Engineer: The target is a YciI family protein from Burkholderiaceae: MHHVVHCLDHPNVGDRRQASQNDHRAHLQGAPGKLLVAGPLVQGEDQAVIGSFFLYEDATAEQVESFLRNDPLNKAGVWKSVEVRELVKRIDNR

The starting nanobody, numbered sequentially along its chain, is: QVQLQESGGGLVQAGGSLRLSCAASGIDFEYNNAAWYRQTPGKQRERIAIILISGRIKYVDSVKGRFTISRDDAKNTMYLQMNSLIPEDTAVYYCNLRFPYYGGSKDFWGRGTQVTVSS

In silico complex, binder last:
Amino acid sequence: MHHVVHCLDHPNVGDRRQASQNDHRAHLQGAPGKLLVAGPLVQGEDQAVIGSFFLYEDATAEQVESFLRNDPLNKAGVWKSVEVRELVKRIDNR
Amino acid sequence: QVQLQESGGGLVQAGGSLRLSCAASGIDFEYNNAAWYRQTPGKQRERIAIILISGRIKYVDSVKGRFTISRDDAKNTMYLQMNSLIPEDTAVYYCNLRFPYYGGSKDFWGRGTQVTVSS
Repeated sequence: MHHVVHCLDHPNVGDRRQASQNDHRAHLQGAPGKLLVAGPLVQGEDQAVIGSFFLYEDATAEQVESFLRNDPLNKAGVWKSVEVRELVKRIDNR
Repeated sequence: QVQLQESGGGLVQAGGSLRLSCAASGIDFEYNNAAWYRQTPGKQRERIAIILISGRIKYVDSVKGRFTISRDDAKNTMYLQMNSLIPEDTAVYYCNLRFPYYGGSKDFWGRGTQVTVSS
């Protein structure tokens, strides 16, 4: 089973995001199941960071949601919204 | 503490080459937009090459085909290979890391290194 996580940042939280980035990367090492994809969401010509994206495999929605609640980015108030959706994977050309 | 330190500048004859380096500490090139700027006296600092966080590279027209920007994430170092230099390339060259985010951006700058191209 797969879960997509879509997070959008509050405006003007770049300093909080930078300050939490090392802790966030360390936190991700303990991800439930397999964390297949992780990265910032970007917008515009200079790729301004506007959010975060994750794709989990072999973790329940409850496990993913609990893990997100403890994410240093979330605890620092970086994310305005966090959405978790189950994905049925049809194509994977990785 | 964030520090960016340029090196590799100097005096070179027209047609020659130089390689600039920028070593970073306290911040990573991999997670930021990394750029080279240059400035001549009396003019505004100009961005001439950039590597975006995706790895996409852009150049201004005046340096395309002559300059190559690159990054070594393991060494946390950015480079600018400058070939076919002309006197108009004479400037102070600055290393920049920029973190653009929703609603703003944060910049870090090196002290600059002088490149002088003699005819």

Analyst: All structures and binding outcomes here are computed predictions, not measurements.

Engineer: How do the binder mutations phenylalanine 99 to methionine and tyrosine 102 to asparagine affect the bound state?

Analyst: It is predicted to be stabilised, so this becomes the parent sequence. In CDR3, Asn102 keeps the backbone hydrogen bonds with target Asn12 and Val49, trades packing on His10 for Ile50, and adds a hydrogen bond to the Asp9 backbone. Met99 still covers target Gly14 and Gln18 but leaves Arg17 and Val49. Neither mutation can be credited alone.

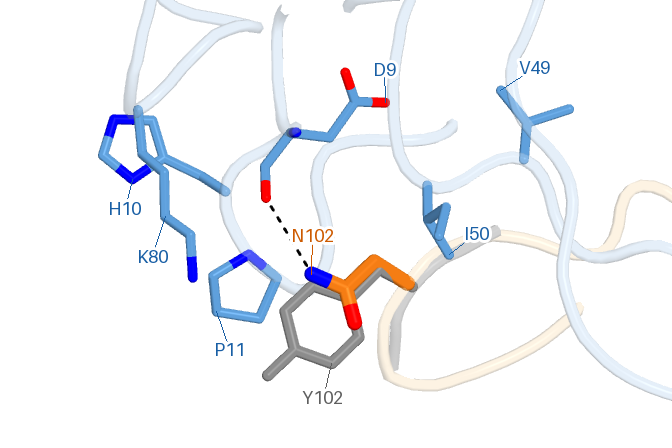
Tyrosine 102 to asparagine, with the old side chain gray, the new one orange, and target residues including Asp9, Pro11 and Ile50 blue. Throughout, dashed lines are the polar contacts of just the one model drawn; some don't hold up in repeat predictions, and the text doesn't count them.

Engineer: Is the variant with isoleucine 27 to serine, leucine 52 to histidine, tyrosine 101 to leucine and asparagine 102 to serine expected to bind worse?

Analyst: Yes, far worse, with no reliable pose predicted. In the parent sequence, Ile27 in CDR1 rests on target Gln18, Leu52 in CDR2 on target Asp46 and Gln47, and Tyr101 on target Asn12 and Gly14. Disturbing all three loops may remove too much support.

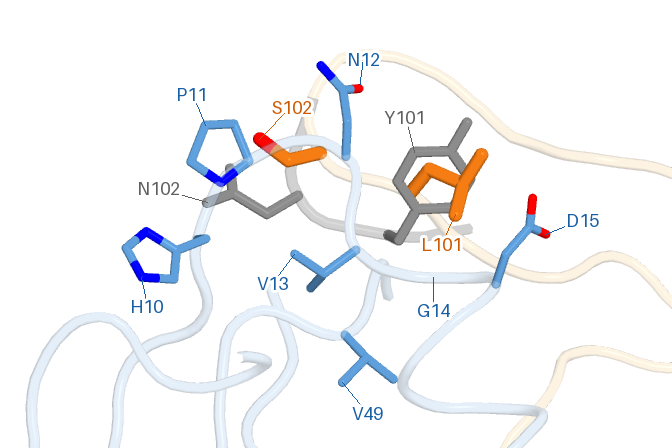
Asparagine 102 to serine and tyrosine 101 to leucine, beside target Pro11, Asn12 and Gly14.

Engineer: Assess whether leucine 52 to isoleucine, lysine 58 to glycine, tyrosine 101 to histidine and glycine 104 to phenylalanine are likely to raise or lower affinity.

Analyst: A large loss is predicted, and the binder cannot be placed with confidence. Glycine cannot replace the salt bridge from Lys58 in CDR2 to target Glu45, which is one possible cause.

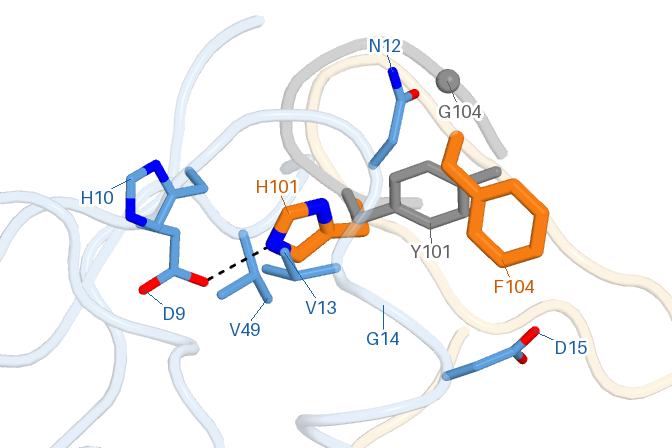
Tyrosine 101 to histidine and glycine 104 to phenylalanine, near target Asn12 and Gly14.

Engineer: For isoleucine 53 to tyrosine, arginine 56 to glutamine, arginine 98 to lysine and proline 100 to tyrosine, which way does binding move?

Analyst: Sharply downward, in the prediction. Lys98 in CDR3 stays positive but loses the salt bridge to target Asp46, perhaps lacking arginine's reach. Binder Leu52 also leaves that aspartate. Tyr53 gains packing on target Pro40 and Val49, and Tyr100 keeps proline's contacts, but these do not rescue the variant.

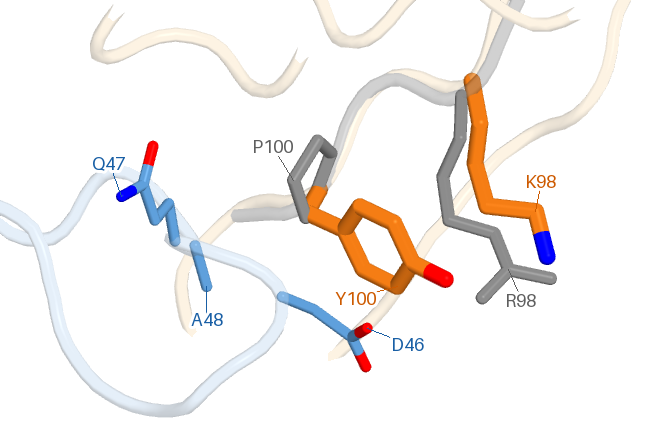
Proline 100 to tyrosine and arginine 98 to lysine, with target Asp46, Gln47 and Ala48.

Engineer: With tyrosine 31 to glutamine, proline 100 to isoleucine, tyrosine 101 to valine and glycine 103 to glutamate, would you expect a stronger or weaker binder?

Analyst: Weaker, as modelled. Gln31 in CDR1 still meets target Gln21 but loses tyrosine's packing and hydrogen bond with Arg25. Binder Arg98 loses its salt bridge too. Ile100 and Val101 retain the earlier contacts and Glu103 adds one with target Pro11, apparently without compensating.

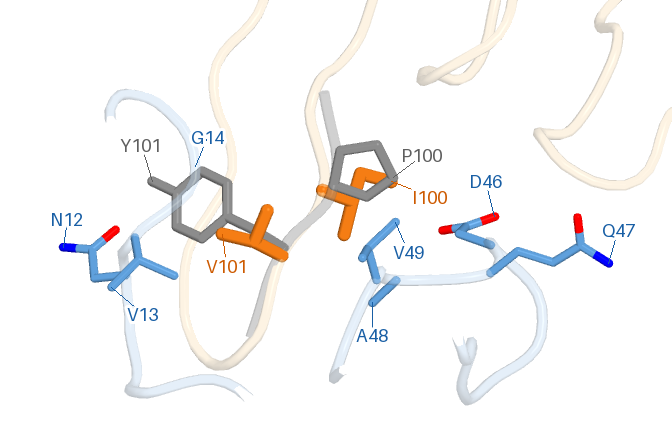
Proline 100 to isoleucine and tyrosine 101 to valine, against target Asn12, Gly14 and Ala48.

Engineer: Claim: serine 54 to leucine, asparagine 102 to proline, glycine 103 to valine and glycine 104 to glutamate leave predicted binding about equal. True or false?

Analyst: False; it is computed to be far worse, with no dependable pose. Leucine lacks the hydroxyl with which Ser54 in CDR2 bonds to target Gln47. Proline has no backbone amide hydrogen to donate at binder position 102, and replacing both glycines may restrict the loop.

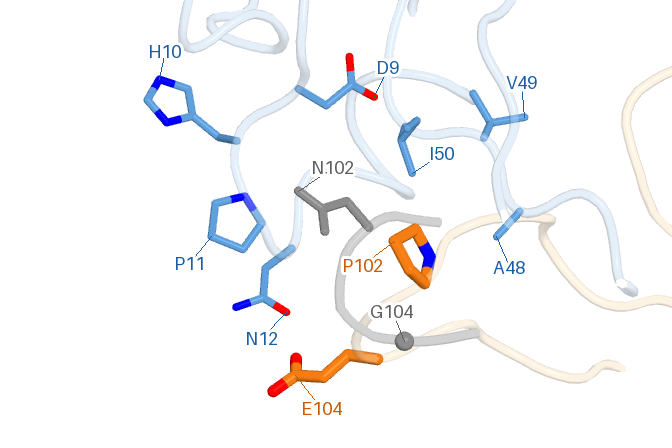
Asparagine 102 to proline and glycine 104 to glutamate, near target Asp9, Asn12 and Val49.

Engineer: What do tyrosine 31 to asparagine, leucine 52 to glutamate, isoleucine 53 to valine and tyrosine 101 to phenylalanine do to the bound state?

Analyst: It is predicted to be greatly destabilised, and its geometry is uncertain. The ring that lies on target Gln21 and Arg25 is gone, and Glu52 would bring a negative charge beside target Asp46, where repulsion is plausible.

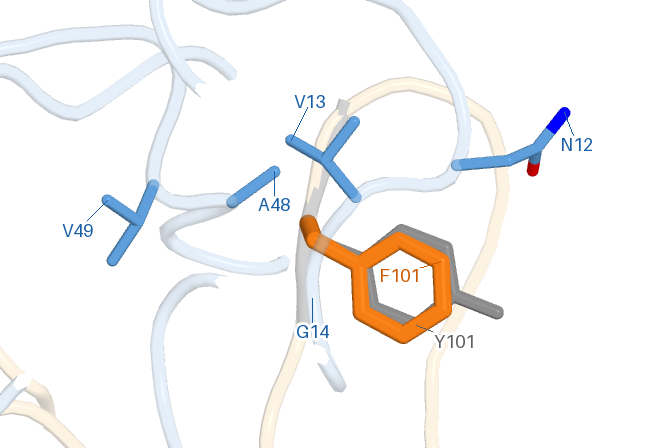
Tyrosine 101 to phenylalanine, beside target Asn12, Val13 and Gly14.

Engineer: Is the variant with tyrosine 31 to glutamate, leucine 52 to histidine, serine 54 to lysine and tyrosine 101 to leucine going to bind worse?

Analyst: Yes, far worse by prediction, and no convincing complex emerges. Binder Leu52 and Ser54 both hold target Gln47, so a polar ring and a long charged chain may fit poorly there. Losing the two tyrosines could also matter.

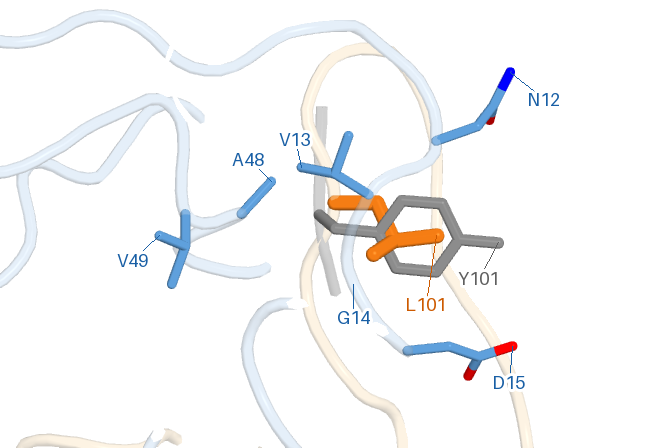
Tyrosine 101 to leucine, with target Asn12, Gly14 and Asp15.

Engineer: Is a variant with phenylalanine 29 to valine and tyrosine 101 to phenylalanine likely to gain or lose affinity?

Analyst: Likely neither; predicted affinity holds, and the parent sequence stays. Binder position 29 in CDR1 has no persistent target contact either way. Phe101 lies on target Asn12 and Gly14 as tyrosine does, suggesting that the hydroxyl is dispensable.

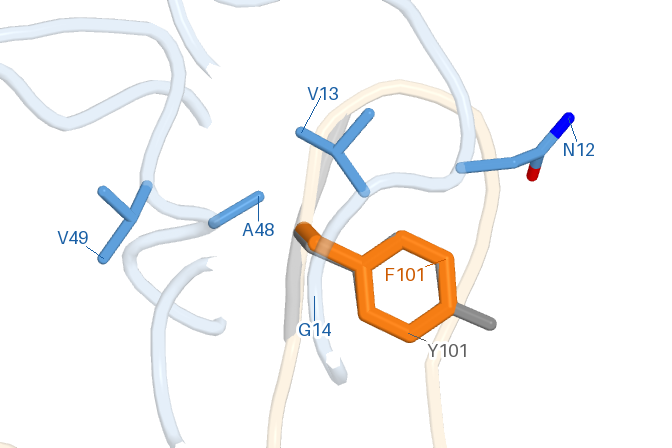
Tyrosine 101 to phenylalanine, near target Asn12, Gly14 and Val49.

Engineer: Indicate the direction of any binding change for isoleucine 27 to threonine, glutamate 30 to tyrosine, asparagine 33 to arginine and lysine 106 to tyrosine.

Analyst: Downward: modelled binding deteriorates, and the pose shifts. CDR1 loses Ile27's packing on target Gln18 and Glu30's salt bridge to target Arg25, though Arg33 keeps the bond to the target's Asp46 backbone. In CDR3, Tyr106 replaces a salt bridge to target Asp15 with a hydrogen bond and packing. The lost charge pairing may explain the decline.

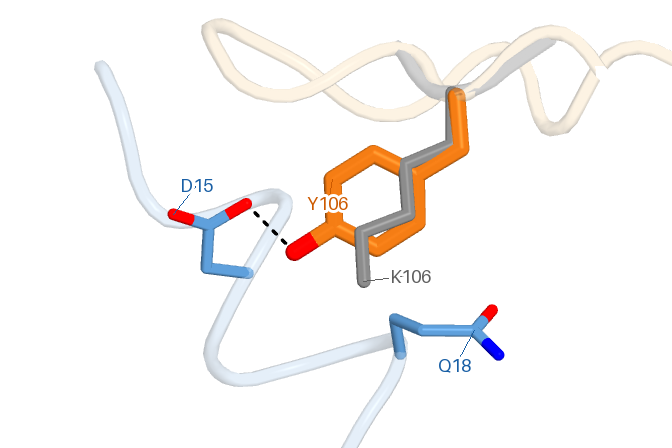
Lysine 106 to tyrosine beside target Asp15 and Gln18, with the old binder laid onto the new pose.

Engineer: Would glycine 26 to asparagine, aspartate 28 to asparagine, isoleucine 53 to valine and proline 100 to threonine make a stronger or weaker binder?

Analyst: Stronger, by prediction, and this becomes the parent sequence. Asn28 in CDR1 turns a glancing contact into a hydrogen bond with target Asn22, and Val53 adds hydrophobic packing on target Val42 and Val49. Thr100 preserves the backbone bond to target Val49, while Asn26 makes no lasting contact. The gains may outweigh the losses, which include binder Arg98's salt bridge.

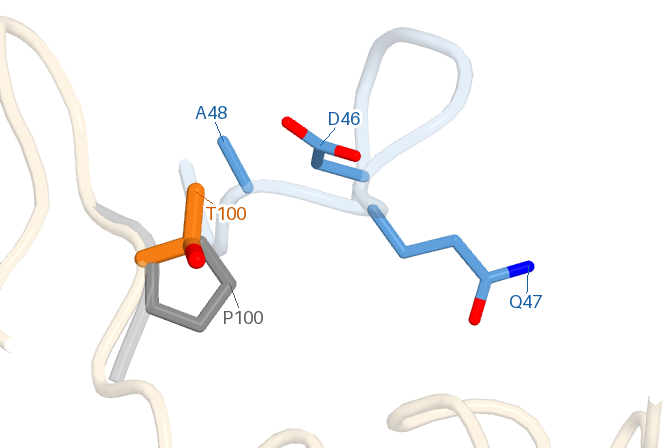
Proline 100 to threonine, with target Asp46, Gln47 and Ala48.

Engineer: Claim: the variant with valine 53 to isoleucine, arginine 56 to leucine, threonine 100 to alanine and tyrosine 101 to phenylalanine matches the parent sequence in predicted binding. True or false?

Analyst: False; it is predicted to bind better and becomes the parent sequence. Ala100 and Phe101 keep the existing contacts, Ile53 now touches only target Gln47, and Leu56 has no regular partner. Binder Leu52 and Arg98 regain target Asp46, and binder Asn102 regains target Ile50, so the benefit may come indirectly from better seating.

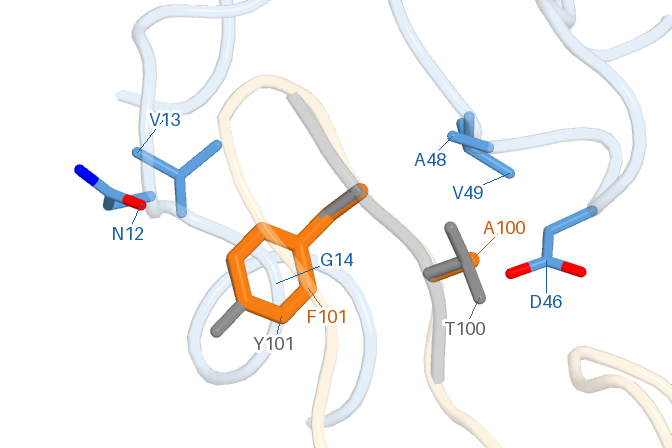
Tyrosine 101 to phenylalanine and threonine 100 to alanine, against target Asn12, Gly14 and Ala48.

Engineer: How would you characterise the bound state after asparagine 26 to glycine, asparagine 28 to aspartate, phenylalanine 101 to tyrosine and asparagine 102 to tyrosine?

Analyst: Essentially unaltered in the prediction, so the parent sequence stays. Binder positions 26 and 28 at most graze the target. Tyr102 exchanges the hydrogen bond to target Asp9 for packing on His10, keeping the backbone bonds to Asn12 and Val49. Those bonds may matter more than which of these side chains is present.

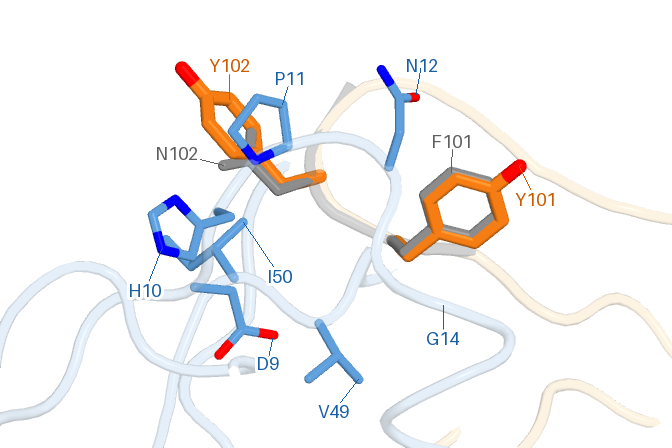
Asparagine 102 to tyrosine and phenylalanine 101 to tyrosine, near target Asp9, His10 and Asn12.

Engineer: Will the variant with asparagine 28 to threonine and phenylalanine 101 to tyrosine bind worse?

Analyst: No, about equally as modelled, and it is not kept. Thr28 only brushes target Gln18, and either ring at binder position 101 covers target Asn12 and Gly14.

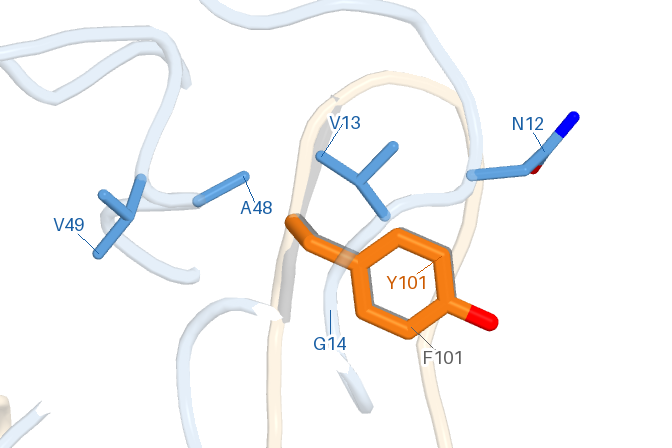
Phenylalanine 101 to tyrosine, beside target Asn12 and Gly14.

Engineer: Assess the likely effect on affinity of isoleucine 53 to proline, serine 54 to alanine, glycine 103 to lysine and lysine 106 to aspartate.

Analyst: A large loss is expected, with no trustworthy pose. Alanine removes the hydroxyl that bonds to target Gln47, and proline may distort CDR2 beside it. Asp106 would also face target Asp15 with a like charge, where lysine forms a salt bridge.

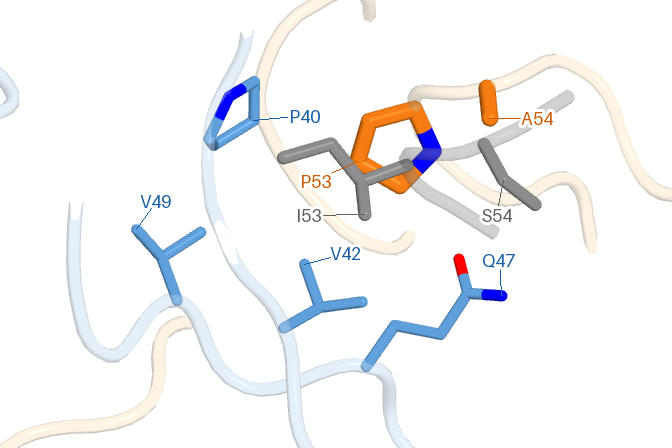
Isoleucine 53 to proline and serine 54 to alanine near target Val42 and Gln47, with the variant laid onto the earlier pose.

Engineer: Which way does binding go with tyrosine 31 to lysine, serine 54 to asparagine, asparagine 102 to threonine and glycine 103 to leucine?

Analyst: Steeply downward in the prediction, leaving the binder's placement unresolved. In the parent sequence, Tyr31 lies against target Gln21 and Arg25 and bonds to Asn22; lysine could repel that arginine. Asn54 and Thr102 remain polar, but their shapes may not reproduce the old hydrogen bonds.

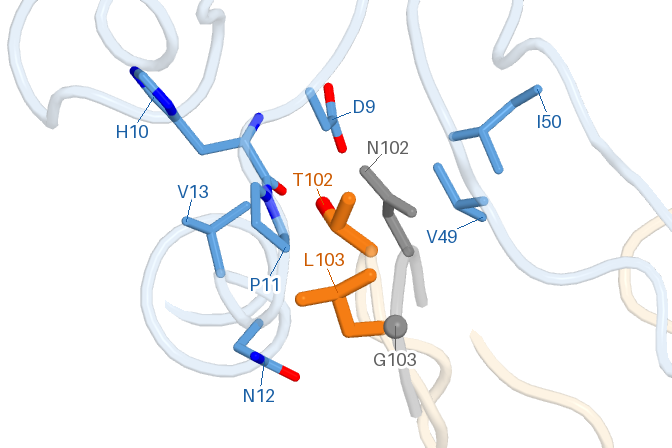
Asparagine 102 to threonine and glycine 103 to leucine near target Asp9, Pro11 and Asn12, with the variant laid onto the earlier pose.

Engineer: With glutamate 30 to isoleucine, serine 54 to threonine, alanine 100 to phenylalanine and lysine 106 to leucine, is the binder stronger or weaker?

Analyst: Much weaker, as computed. Thr54 keeps the bonds to target Gln47, and Phe100 adds packing on target Asp46. However, binder positions 30, 98 and 106 lose their salt bridges to target Arg25, Asp46 and Asp15, respectively. Arg98 itself is unchanged, so the bulky Phe100 may be displacing it.

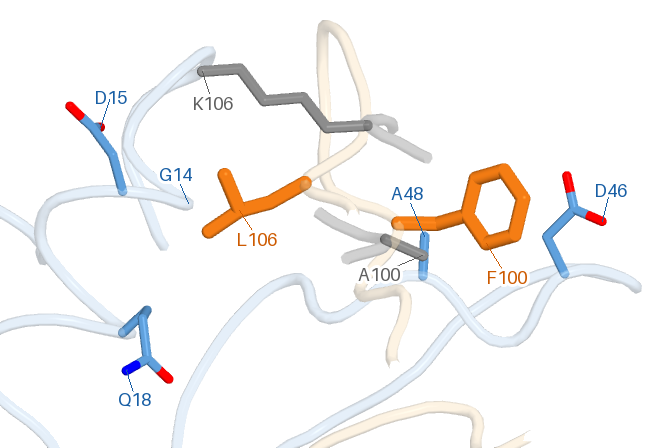
Alanine 100 to phenylalanine and lysine 106 to leucine, with target Asp15, Gln18, Asp46 and Ala48.

Engineer: Claim: asparagine 28 to aspartate, leucine 56 to arginine, methionine 99 to arginine and phenylalanine 101 to tyrosine leave predicted binding about equal. True or false?

Analyst: False; predicted binding is worse. Arg99 keeps methionine's packing and adds a salt bridge to target Asp15, while binder Ile27 loses target Gln18. The other mutations alter few contacts, and the contacts do not clearly explain the result.

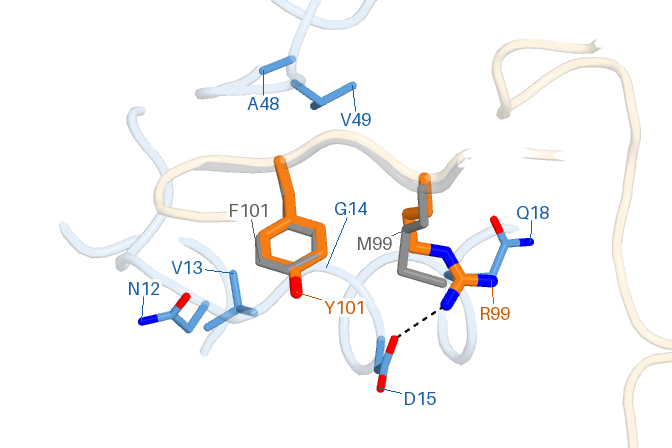
Phenylalanine 101 to tyrosine and methionine 99 to arginine, beside target Gly14, Asp15 and Gln18.

Engineer: What is the impact on the bound state of asparagine 28 to threonine, tyrosine 31 to threonine, leucine 52 to glutamate and arginine 98 to tyrosine?

Analyst: It is predicted to be strongly destabilised, without a credible pose. Target Asp46 would lose its positive partner, binder Arg98, and gain a negative neighbour in Glu52. Thr31 is probably also too short to span target Gln21 and Arg25.

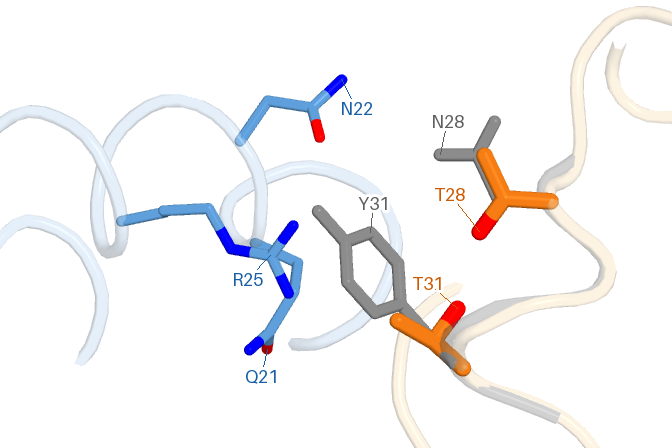
Tyrosine 31 to threonine and asparagine 28 to threonine near target Gln21, Asn22 and Arg25, with the variant laid onto the earlier pose.

Engineer: Which design comes out best overall?

Analyst: The current parent sequence, predicted to bind far better than the start and with a confidently modelled interface. It differs from the start by carrying Asn26, Asn28, Leu56, Met99, Ala100, Phe101 and Asn102: QVQLQESGGGLVQAGGSLRLSCAASNINFEYNNAAWYRQTPGKQRERIAIILISGLIKYVDSVKGRFTISRDDAKNTMYLQMNSLIPEDTAVYYCNLRMAFNGGSKDFWGRGTQVTVSS

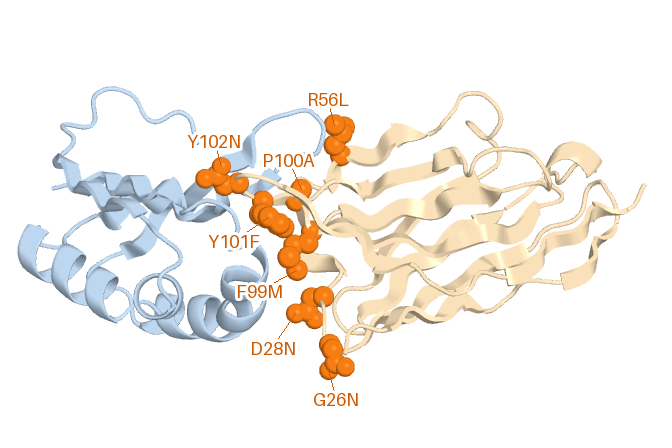
The whole final complex, with the target pale blue, the binder pale orange and side chains that differ from the start as orange spheres.

Engineer: What does this target want from a binder?

Analyst: The predictions favor a CDR3 whose backbone at positions 100 and 102 pairs with target Val49 and Asn12. They favor methionine at binder position 99, a small residue such as alanine at 100, phenylalanine or tyrosine at 101, and asparagine or tyrosine at 102.

Around that core, they favor binder Leu52 against target Asp46 and Gln47, binder Ser54 bonding to that glutamine, and binder Ile27 and Tyr31 on the target's helical stretch from Gln18 to Arg25. Complementary charges complete the site: binder Glu30, Lys58, Arg98 and Lys106 pair with target Arg25, Glu45, Asp46 and Asp15, respectively.

They disfavor removing those charges, adding bulk at binder position 100, or replacing the binder's Tyr31, Leu52, Ser54, Gly103 or Gly104. Every variant combines mutations, so each of these single-position preferences remains an inference.